Editing a nanobody against a Blautia barstar domain protein

The surface this nanobody covers is mostly helical and rich in acidic side chains, with a tyrosine, a histidine and some valines among them. It belongs to a barstar (barnase inhibitor) domain-containing protein from Blautia, and the sequence shown may be just one domain.

Target: MQEVYVNGEEFDKAEDVWEYLKEELGLEAGDVGGLYDALTELSDDTKITIDMSQVADDDLLDAMEHMVEVMEEAAGESDYLEVVCIE

Starting nanobody: QVQLVETGGGLVQAGGSLRLSCAASGSGVFLLPMGWFRQAPGKEREFVATISVLGRRIYYADSVKGRFTISRDNGKNMVYLQMHSLKPEDTAIYYCAATEGPPSSDEEEYDYWGQGTQVTVSS

This is the structural model for those sequences.
């Protein structure tokens, strides 16, 4: 079981979240296509928790909501992926 | 390469209804928030509606709220604009757009654009 926790409070801007995701998930590209491709190619059970409950910056919140929707699209295509969103 | 093609425009009587379609193609297009904009003759292009990837966030311009409905079908890579209670002031070229970023009312945030489809509402 691979577990990834993304606490939005720890980041100042979307770019920082992308760098974190690239490292944690081994993304080829730090964008929605790269994220989707990596998540749909998973072969080990993976749980990603996205905590947006303490994000004050509206631009960062918007970017993280977009990432979550992409992750949920990927979860619809994979039995290995669980996505949990804390708002 | 993302490509967007609008269809469904035409001539309609005031008070009538029309449904616009946007066919999207290209790798990963179903991962992009989408929007509709319109441009009347001699006016600046203006925001109409936007929808997030899963439809959890939808925004409308005040001038169309309650009359227009944006929706999407990611399985078919389609975005729709259902228009009801049409008025002559709705006459415009309607453009479908997609963004690499979050859904937005600012046209500057949109990266990909269709060619537009003409909607003409007669009184």
């Amino acid at each position: 079981m691979q577990e990834v926790y993304v606490n939005g409070e720890e980041f100042d801007k979307a770019e920082d979240v992308w760098e974190y995701l690239k490292e944690e998930l081994g993304l080829e590209a730090g964008d929605v296509g790269g994220l989707y491709d990596a998540l749909t190619e998973l072969s080990d059970d993976t749980k990603i928790t996205i905590d947006m409950s303490q994000v004050a910056d509206d631009d960062l919140l918007d970017a993280m909501e977009h990432m979550v929707e992409v992750m949920e699209e990927a979860a619809g295509e994979s039995d290995y992926l669980e996505v949990v969103c804390i708002e | 390469q993302v490509q967007l093609v609008e269809t469904g425009g035409g001539l309609v009587q005031a008070g009538g209804s029309l449904r616009l379609s946007c066919a999207a193609s290209g790798s990963g297009v179903f991962l992009l928030p989408m929007g509709w904009f319109r441009q009347a003759p001699g006016k600046e292009r203006e925001f109409v509606a936007t929808i997030s990837v899963l439809g959890r966030r939808i925004y409308y311009a005040d001038s169309v709220k309650g009359r227009f409905t944006i929706s999407r079908d990611n399985g078919k890579n389609m975005v729709y604009l259902q228009m009801h209670s049409l008025k002559p002031e709705d006459t415009a070229i309607y453009y479908c757009a997609a963004t690499e970023g979050p859904p937005s009312s600012d046209e500057e945030e949109y990266d990909y654009w269709g060619q537009g489809t003409q909607v003409t509402v007669s009184s």

Every structure and every effect on binding here is computed, not measured. Numbering is sequential along each chain and follows no antibody scheme.

Initially, the binder's CDR1 (Phe30, Leu31, Pro33) lies against target Val32, Tyr36, His66, Val70 and Glu73. CDR2 gathers around target Glu69, with its Arg56 and Arg57 forming salt bridges to Glu72 and Glu65, respectively. In CDR3, Pro102 rests on target Asp62. Each candidate is compared with the baseline, the best design so far.

1. Checked in silico, V53N/G55Q looks like a major downgrade. In the baseline, binder Val53 packs against target Glu69 and hydrogen-bonds to it through the backbone, while Gly55 only grazes it. The candidate has no reliable pose. A polar residue at 53 or lost glycine flexibility could disturb CDR2, but the edits cannot be separated.

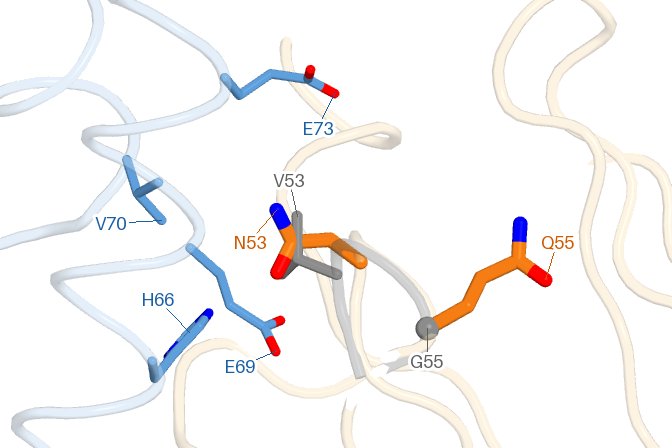
V53N/G55Q near target His66, Glu69, Val70 and Glu73, with old side chains in gray, new ones in orange and target residues in blue. The close-ups each come from a single predicted structure, whose polar contacts are dashed; a bond that most other predictions lack is treated as absent in the text.

2. For F30L/S52R, the predicted effect on binding is strongly unfavorable. Binder Phe30 had covered target Tyr36 and Glu73, and Ser52 had hydrogen-bonded to Glu69; now the complex cannot be modelled convincingly. Arginine suits an acidic surface in principle but may not fit where serine sat, though either edit could be responsible.

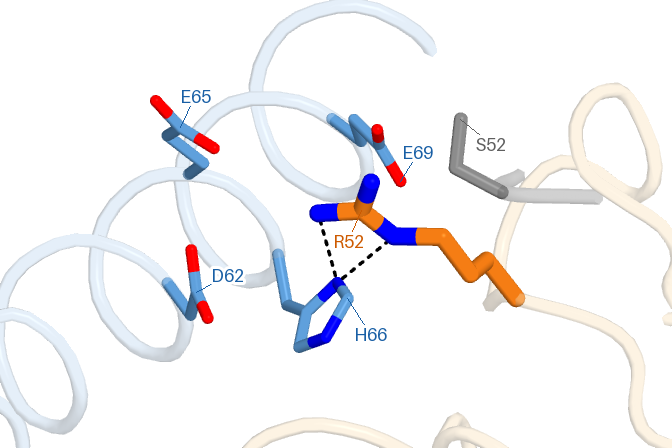
S52R with target Asp62, Glu65, His66 and Glu69.

3. Under R56W, predicted affinity moves sharply downward. Binder Arg56 lies along target Glu69 and forms a salt bridge with Glu72, which neutral tryptophan cannot do. No dependable pose emerges, so this design may rely on that charge pair.

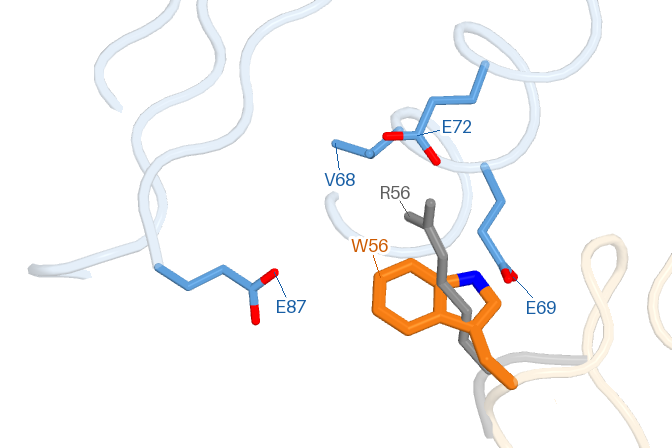
R56W laid onto the earlier design's pose, with target Val68, Glu69, Glu72 and Glu87.

4. The short version for F30K/V53A: much worse predicted binding. The binder gives up the ring that lay on target Tyr36 and trims the valine that lay on Glu69, and its placement becomes uncertain. Lost nonpolar packing is a plausible cause, at either site or both.

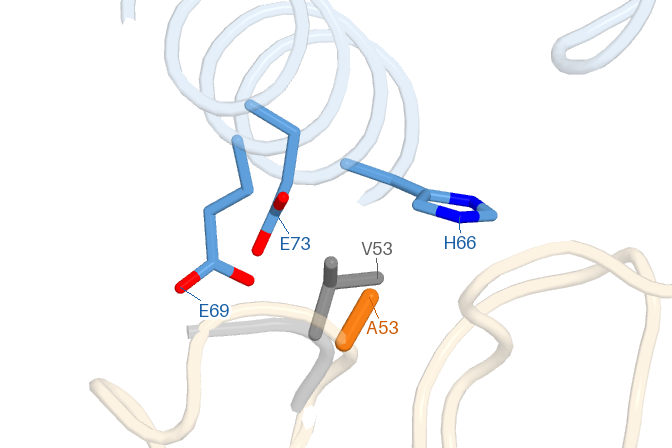
V53A laid onto the earlier design's pose, with target His66, Glu69 and Glu73.

5. Applied to the baseline, G28E is predicted to favor binding. Binder Gly28 had no stable contact, and the glutamate lands near target Asp37, a like charge. Binder Leu31 also loses its backbone hydrogen bond to His66, and Val53 its packing on Glu69. These contacts do not explain the gain, but the candidate becomes the baseline.

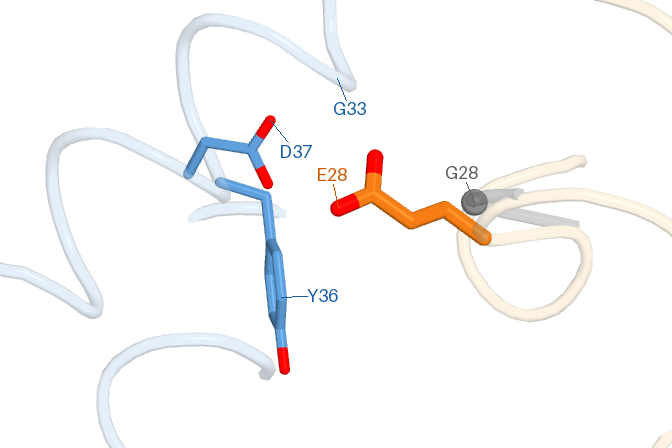
G28E with target Gly33, Tyr36 and Asp37.

6. With R56W on this new baseline, modelled affinity is greatly reduced. Binder Arg56 still has the same contacts with target Glu69 and Glu72, and replacing it again leaves no trustworthy pose. Having Glu28 in CDR1 does not compensate.

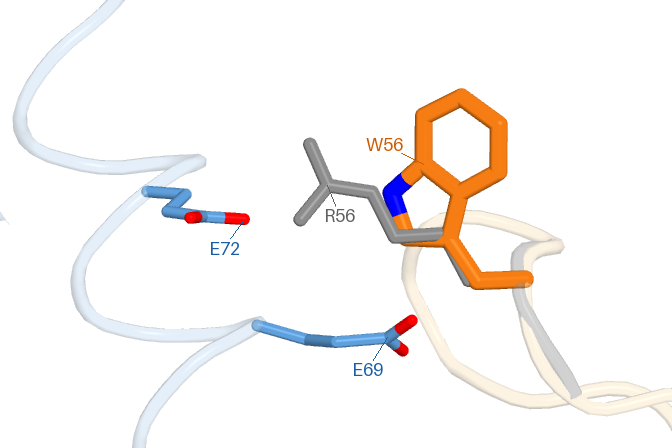
R56W superposed on the earlier design's pose, beside target Glu69 and Glu72.

7. In the calculation, P33L looks like a downgrade. Binder Pro33 packs against target His66, whereas leucine finds no lasting contact. The backbones of binder Leu31 and Gly101 gain hydrogen bonds to His66, and Val53 returns to Glu69, but this is not enough. Proline's compact, rigid ring probably fits the histidine better.

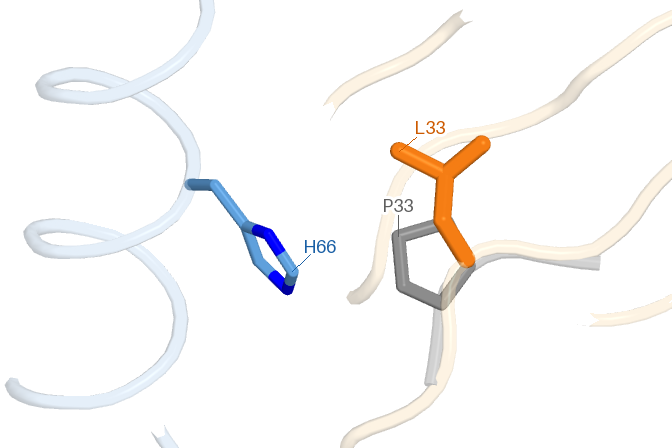
P33L beside target His66.

8. The computed effect of L32F on binding is favorable. Binder Leu32 made no consistent contact, but phenylalanine reaches target Val32, and binder Leu31 recovers its backbone hydrogen bond to His66. The larger ring presumably covers nonpolar surface that leucine missed. Phe32 joins Glu28 in the baseline.

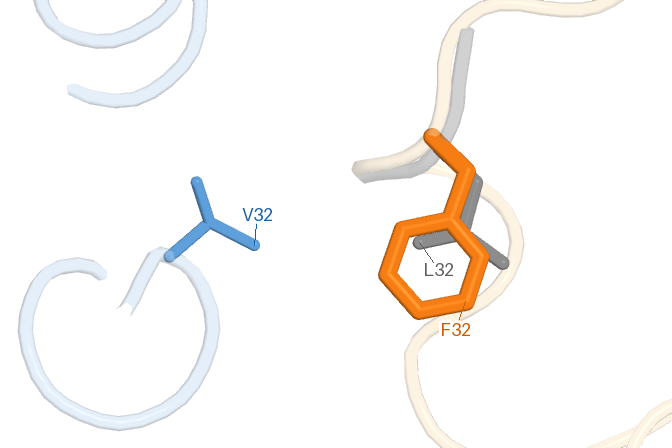
The binder's L32F beside the target's Val32.

9. When R56W is made on top of these, predicted affinity falls steeply. The binder loses Arg56's packing on target Glu69 and its salt bridge to Glu72, and no clear docking remains. At this point, Arg56 is CDR2's only charge partner for Glu72.

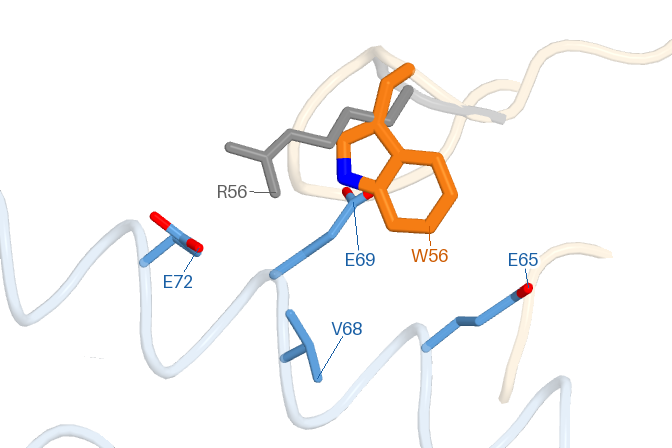
R56W overlaid on the earlier design's pose, with target Glu65, Val68, Glu69 and Glu72.

10. For L54R/G101F, predicted binding is better. Binder Arg54 keeps leucine's backbone hydrogen bond to target Glu69 and its packing on Glu69 and Glu72, adding packing on Glu73 and salt bridges to Glu72 and Glu73. Phe101, like the glycine, only brushes His66.
Elsewhere, binder Leu31 leaves Val70 and replaces Phe30 on Glu73. The backbone hydrogen bond to His66 passes from Leu31 to binder Glu100, which now sits near the like-charged target Asp31. The salt bridges are an appealing explanation, but this pair alone cannot apportion credit. Both edits are carried forward.

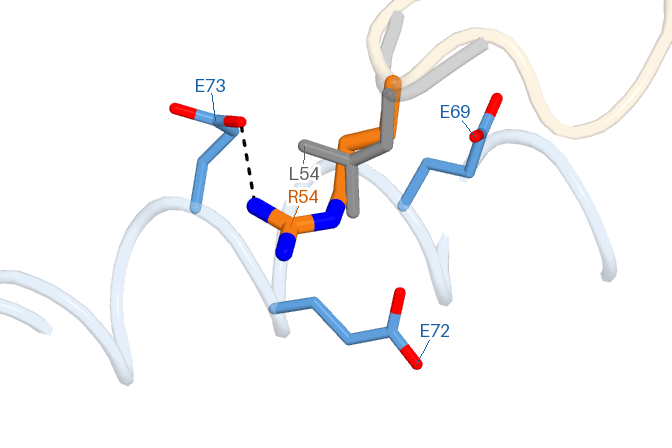
L54R with target Glu69, Glu72 and Glu73.

11. Applied to that baseline, R54M is expected to disfavor binding. Methionine preserves the backbone hydrogen bond and the packing on target Glu69, Glu72 and Glu73, but forms no salt bridges. Binder Arg57 gains packing on Glu65 without making up the loss. This points to the charge at 54 being useful, so arginine stays.

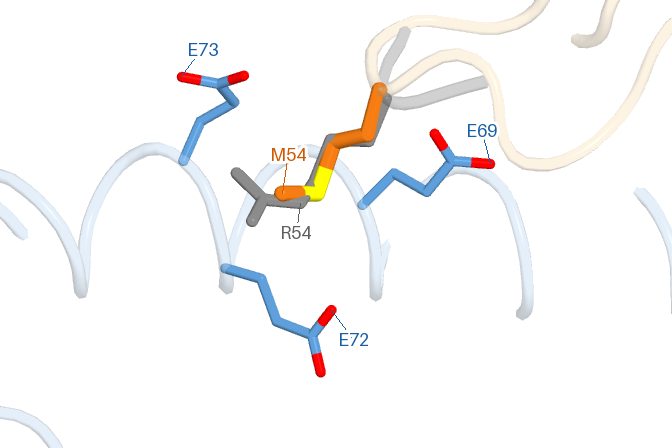
R54M with target Glu69, Glu72 and Glu73.

12. After F101S, computed affinity is reduced. Either side chain makes only glancing contact with target His66. Binder Gly55 gains a backbone hydrogen bond to Glu69 and Glu100 moves away from target Asp31, but Pro102 loses its packing on Ala63. Phenylalanine may act indirectly, by positioning CDR3.

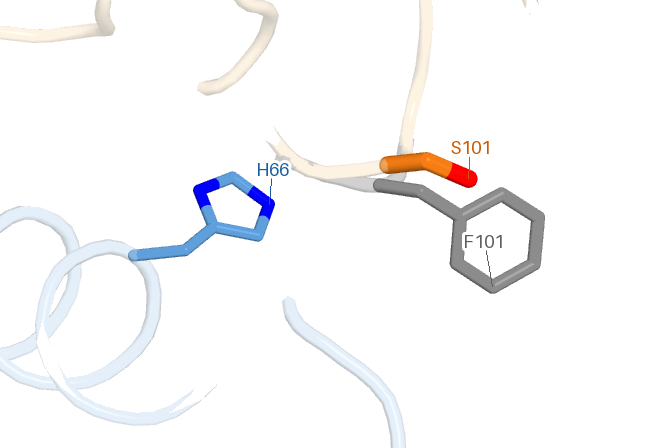
F101S beside target His66.

13. Checked computationally, F101W looks like a step down. Tryptophan also just skims target His66, and binder Gly55 again gains a backbone hydrogen bond to Glu69. Phenylalanine thus beats both a smaller and a larger residue, for reasons the contacts do not reveal.

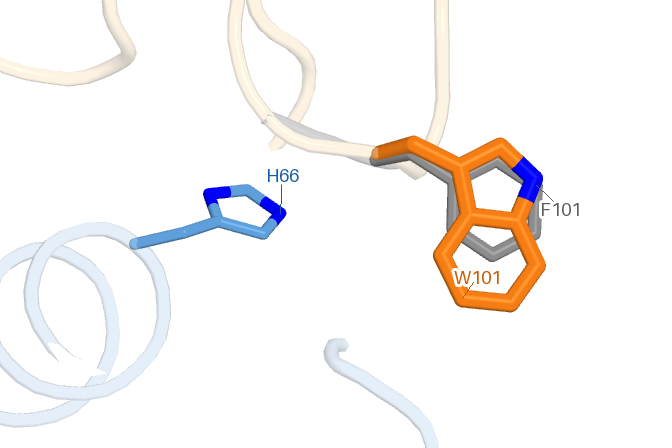
F101W beside target His66.

14. The predicted effect of F30L alone is unfavorable. Binder Phe30 rests on target Tyr36, whereas leucine settles on Glu73. Binder Leu31 loses its own contact with Glu73, and Glu28 draws away from Asp37. A ring appears to suit the tyrosine better, consistent with the earlier paired edits that removed Phe30.

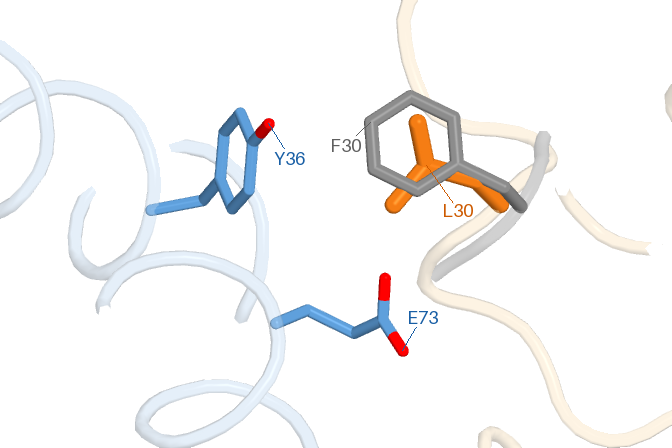
F30L with target Tyr36 and Glu73.

15. Under L31Y, expected affinity drops drastically. Binder Leu31 nestles against target Val32, Tyr36 and Glu73, and with tyrosine there no credible pose is found. The site probably lacks room for a long, rigid, hydroxyl-tipped side chain.

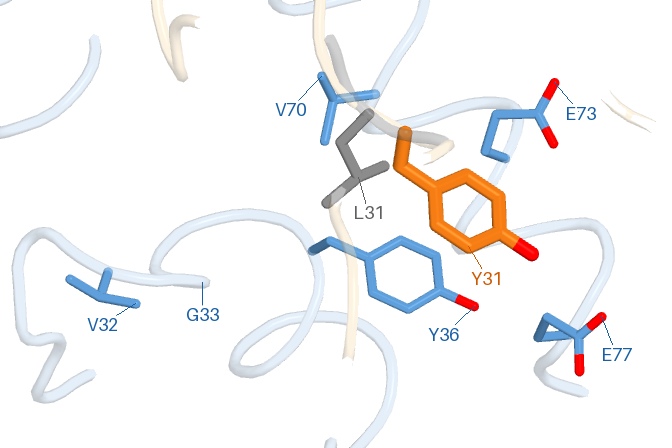
L31Y with target Val32, Gly33, Tyr36, Val70, Glu73 and Glu77.

16. In short, R56W/S105R is predicted to bind better. Binder Arg56 had packed on target Glu69 and formed salt bridges with Glu72 and Glu87; tryptophan instead spreads across Val68, Glu69 and Glu72. Binder Arg54 loses its bridge to Glu72 but keeps the one to Glu73. Position 105 has no persistent contact as serine or arginine.
Why is tryptophan tolerated now? Arg54, absent from the earlier R56W candidates, may supply the charge CDR2 needs, or Arg105 may offset the lost charge from a distance. Phe101 is also new since then, and no variant separates these possibilities. Both edits enter the baseline.

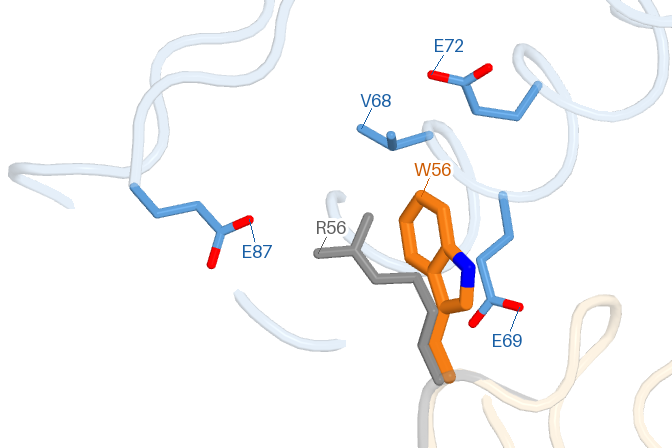
R56W with target Val68, Glu69, Glu72 and Glu87.

17. Made together, L31F/F32L is predicted to disfavor binding heavily. The swap replaces binder Leu31, which touches target Val32, Tyr36 and Glu73, and Phe32, which also covers Val32. The pose becomes unreliable. Earlier designs docked with Leu32 and tyrosine failed at 31, so suspicion falls on Phe31, though it is not tested alone.

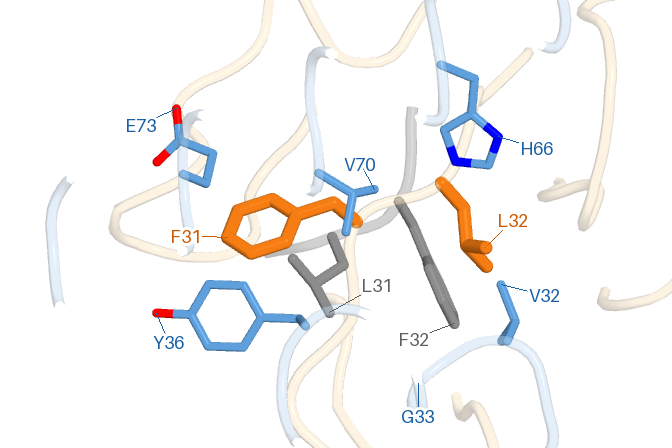
L31F/F32L with target Val32, Gly33, Tyr36, His66, Val70 and Glu73.

The best design overall is candidate 16, carrying G28E/L32F/L54R/R56W/G101F/S105R. Its interface is modelled with confidence, and it is predicted to bind far better than the starting nanobody.

Final nanobody: QVQLVETGGGLVQAGGSLRLSCAASGSEVFLFPMGWFRQAPGKEREFVATISVRGWRIYYADSVKGRFTISRDNGKNMVYLQMHSLKPEDTAIYYCAATEFPPSRDEEEYDYWGQGTQVTVSS

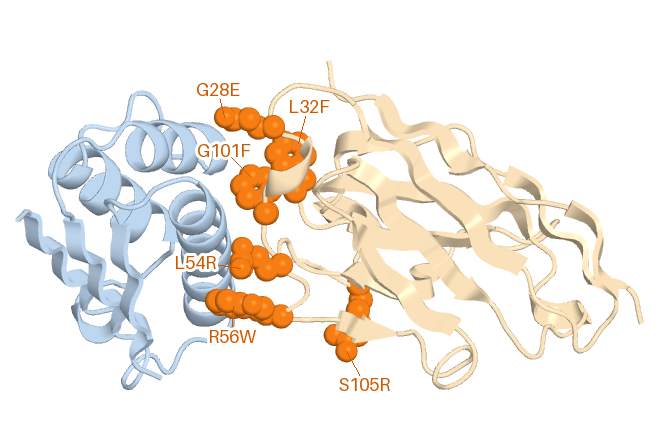
The final complex, with the target in pale blue, the binder in pale orange and side chains that differ from the start as orange spheres.

Against this target, the predictions favor a closely fitted nonpolar CDR1: Phe30 on target Tyr36, Leu31 against Val32, Tyr36 and Glu73, Phe32 on Val32, and Pro33 on His66. In CDR2, they favor a design that hydrogen-bonds to target Glu69 through the small Ser52 and the backbone at 53 and 54, with Arg54 paired to Glu73 and Arg57 to Glu65. In CDR3, Pro102 covers target Asp62, Ala63 and His66, and phenylalanine is preferred at 101. Glutamate is favored over glycine at 28 despite its acidic neighbor.

The predictions argue against leucine at binder positions 30 or 33, aromatic bulk at 31, and removing the charge at 54. Edits at 52, 53 and 55 fared badly, though only in pairs. Position 56 depends on context: arginine is favored in the earlier designs, and tryptophan comes out ahead only alongside Arg54, Phe101 and Arg105.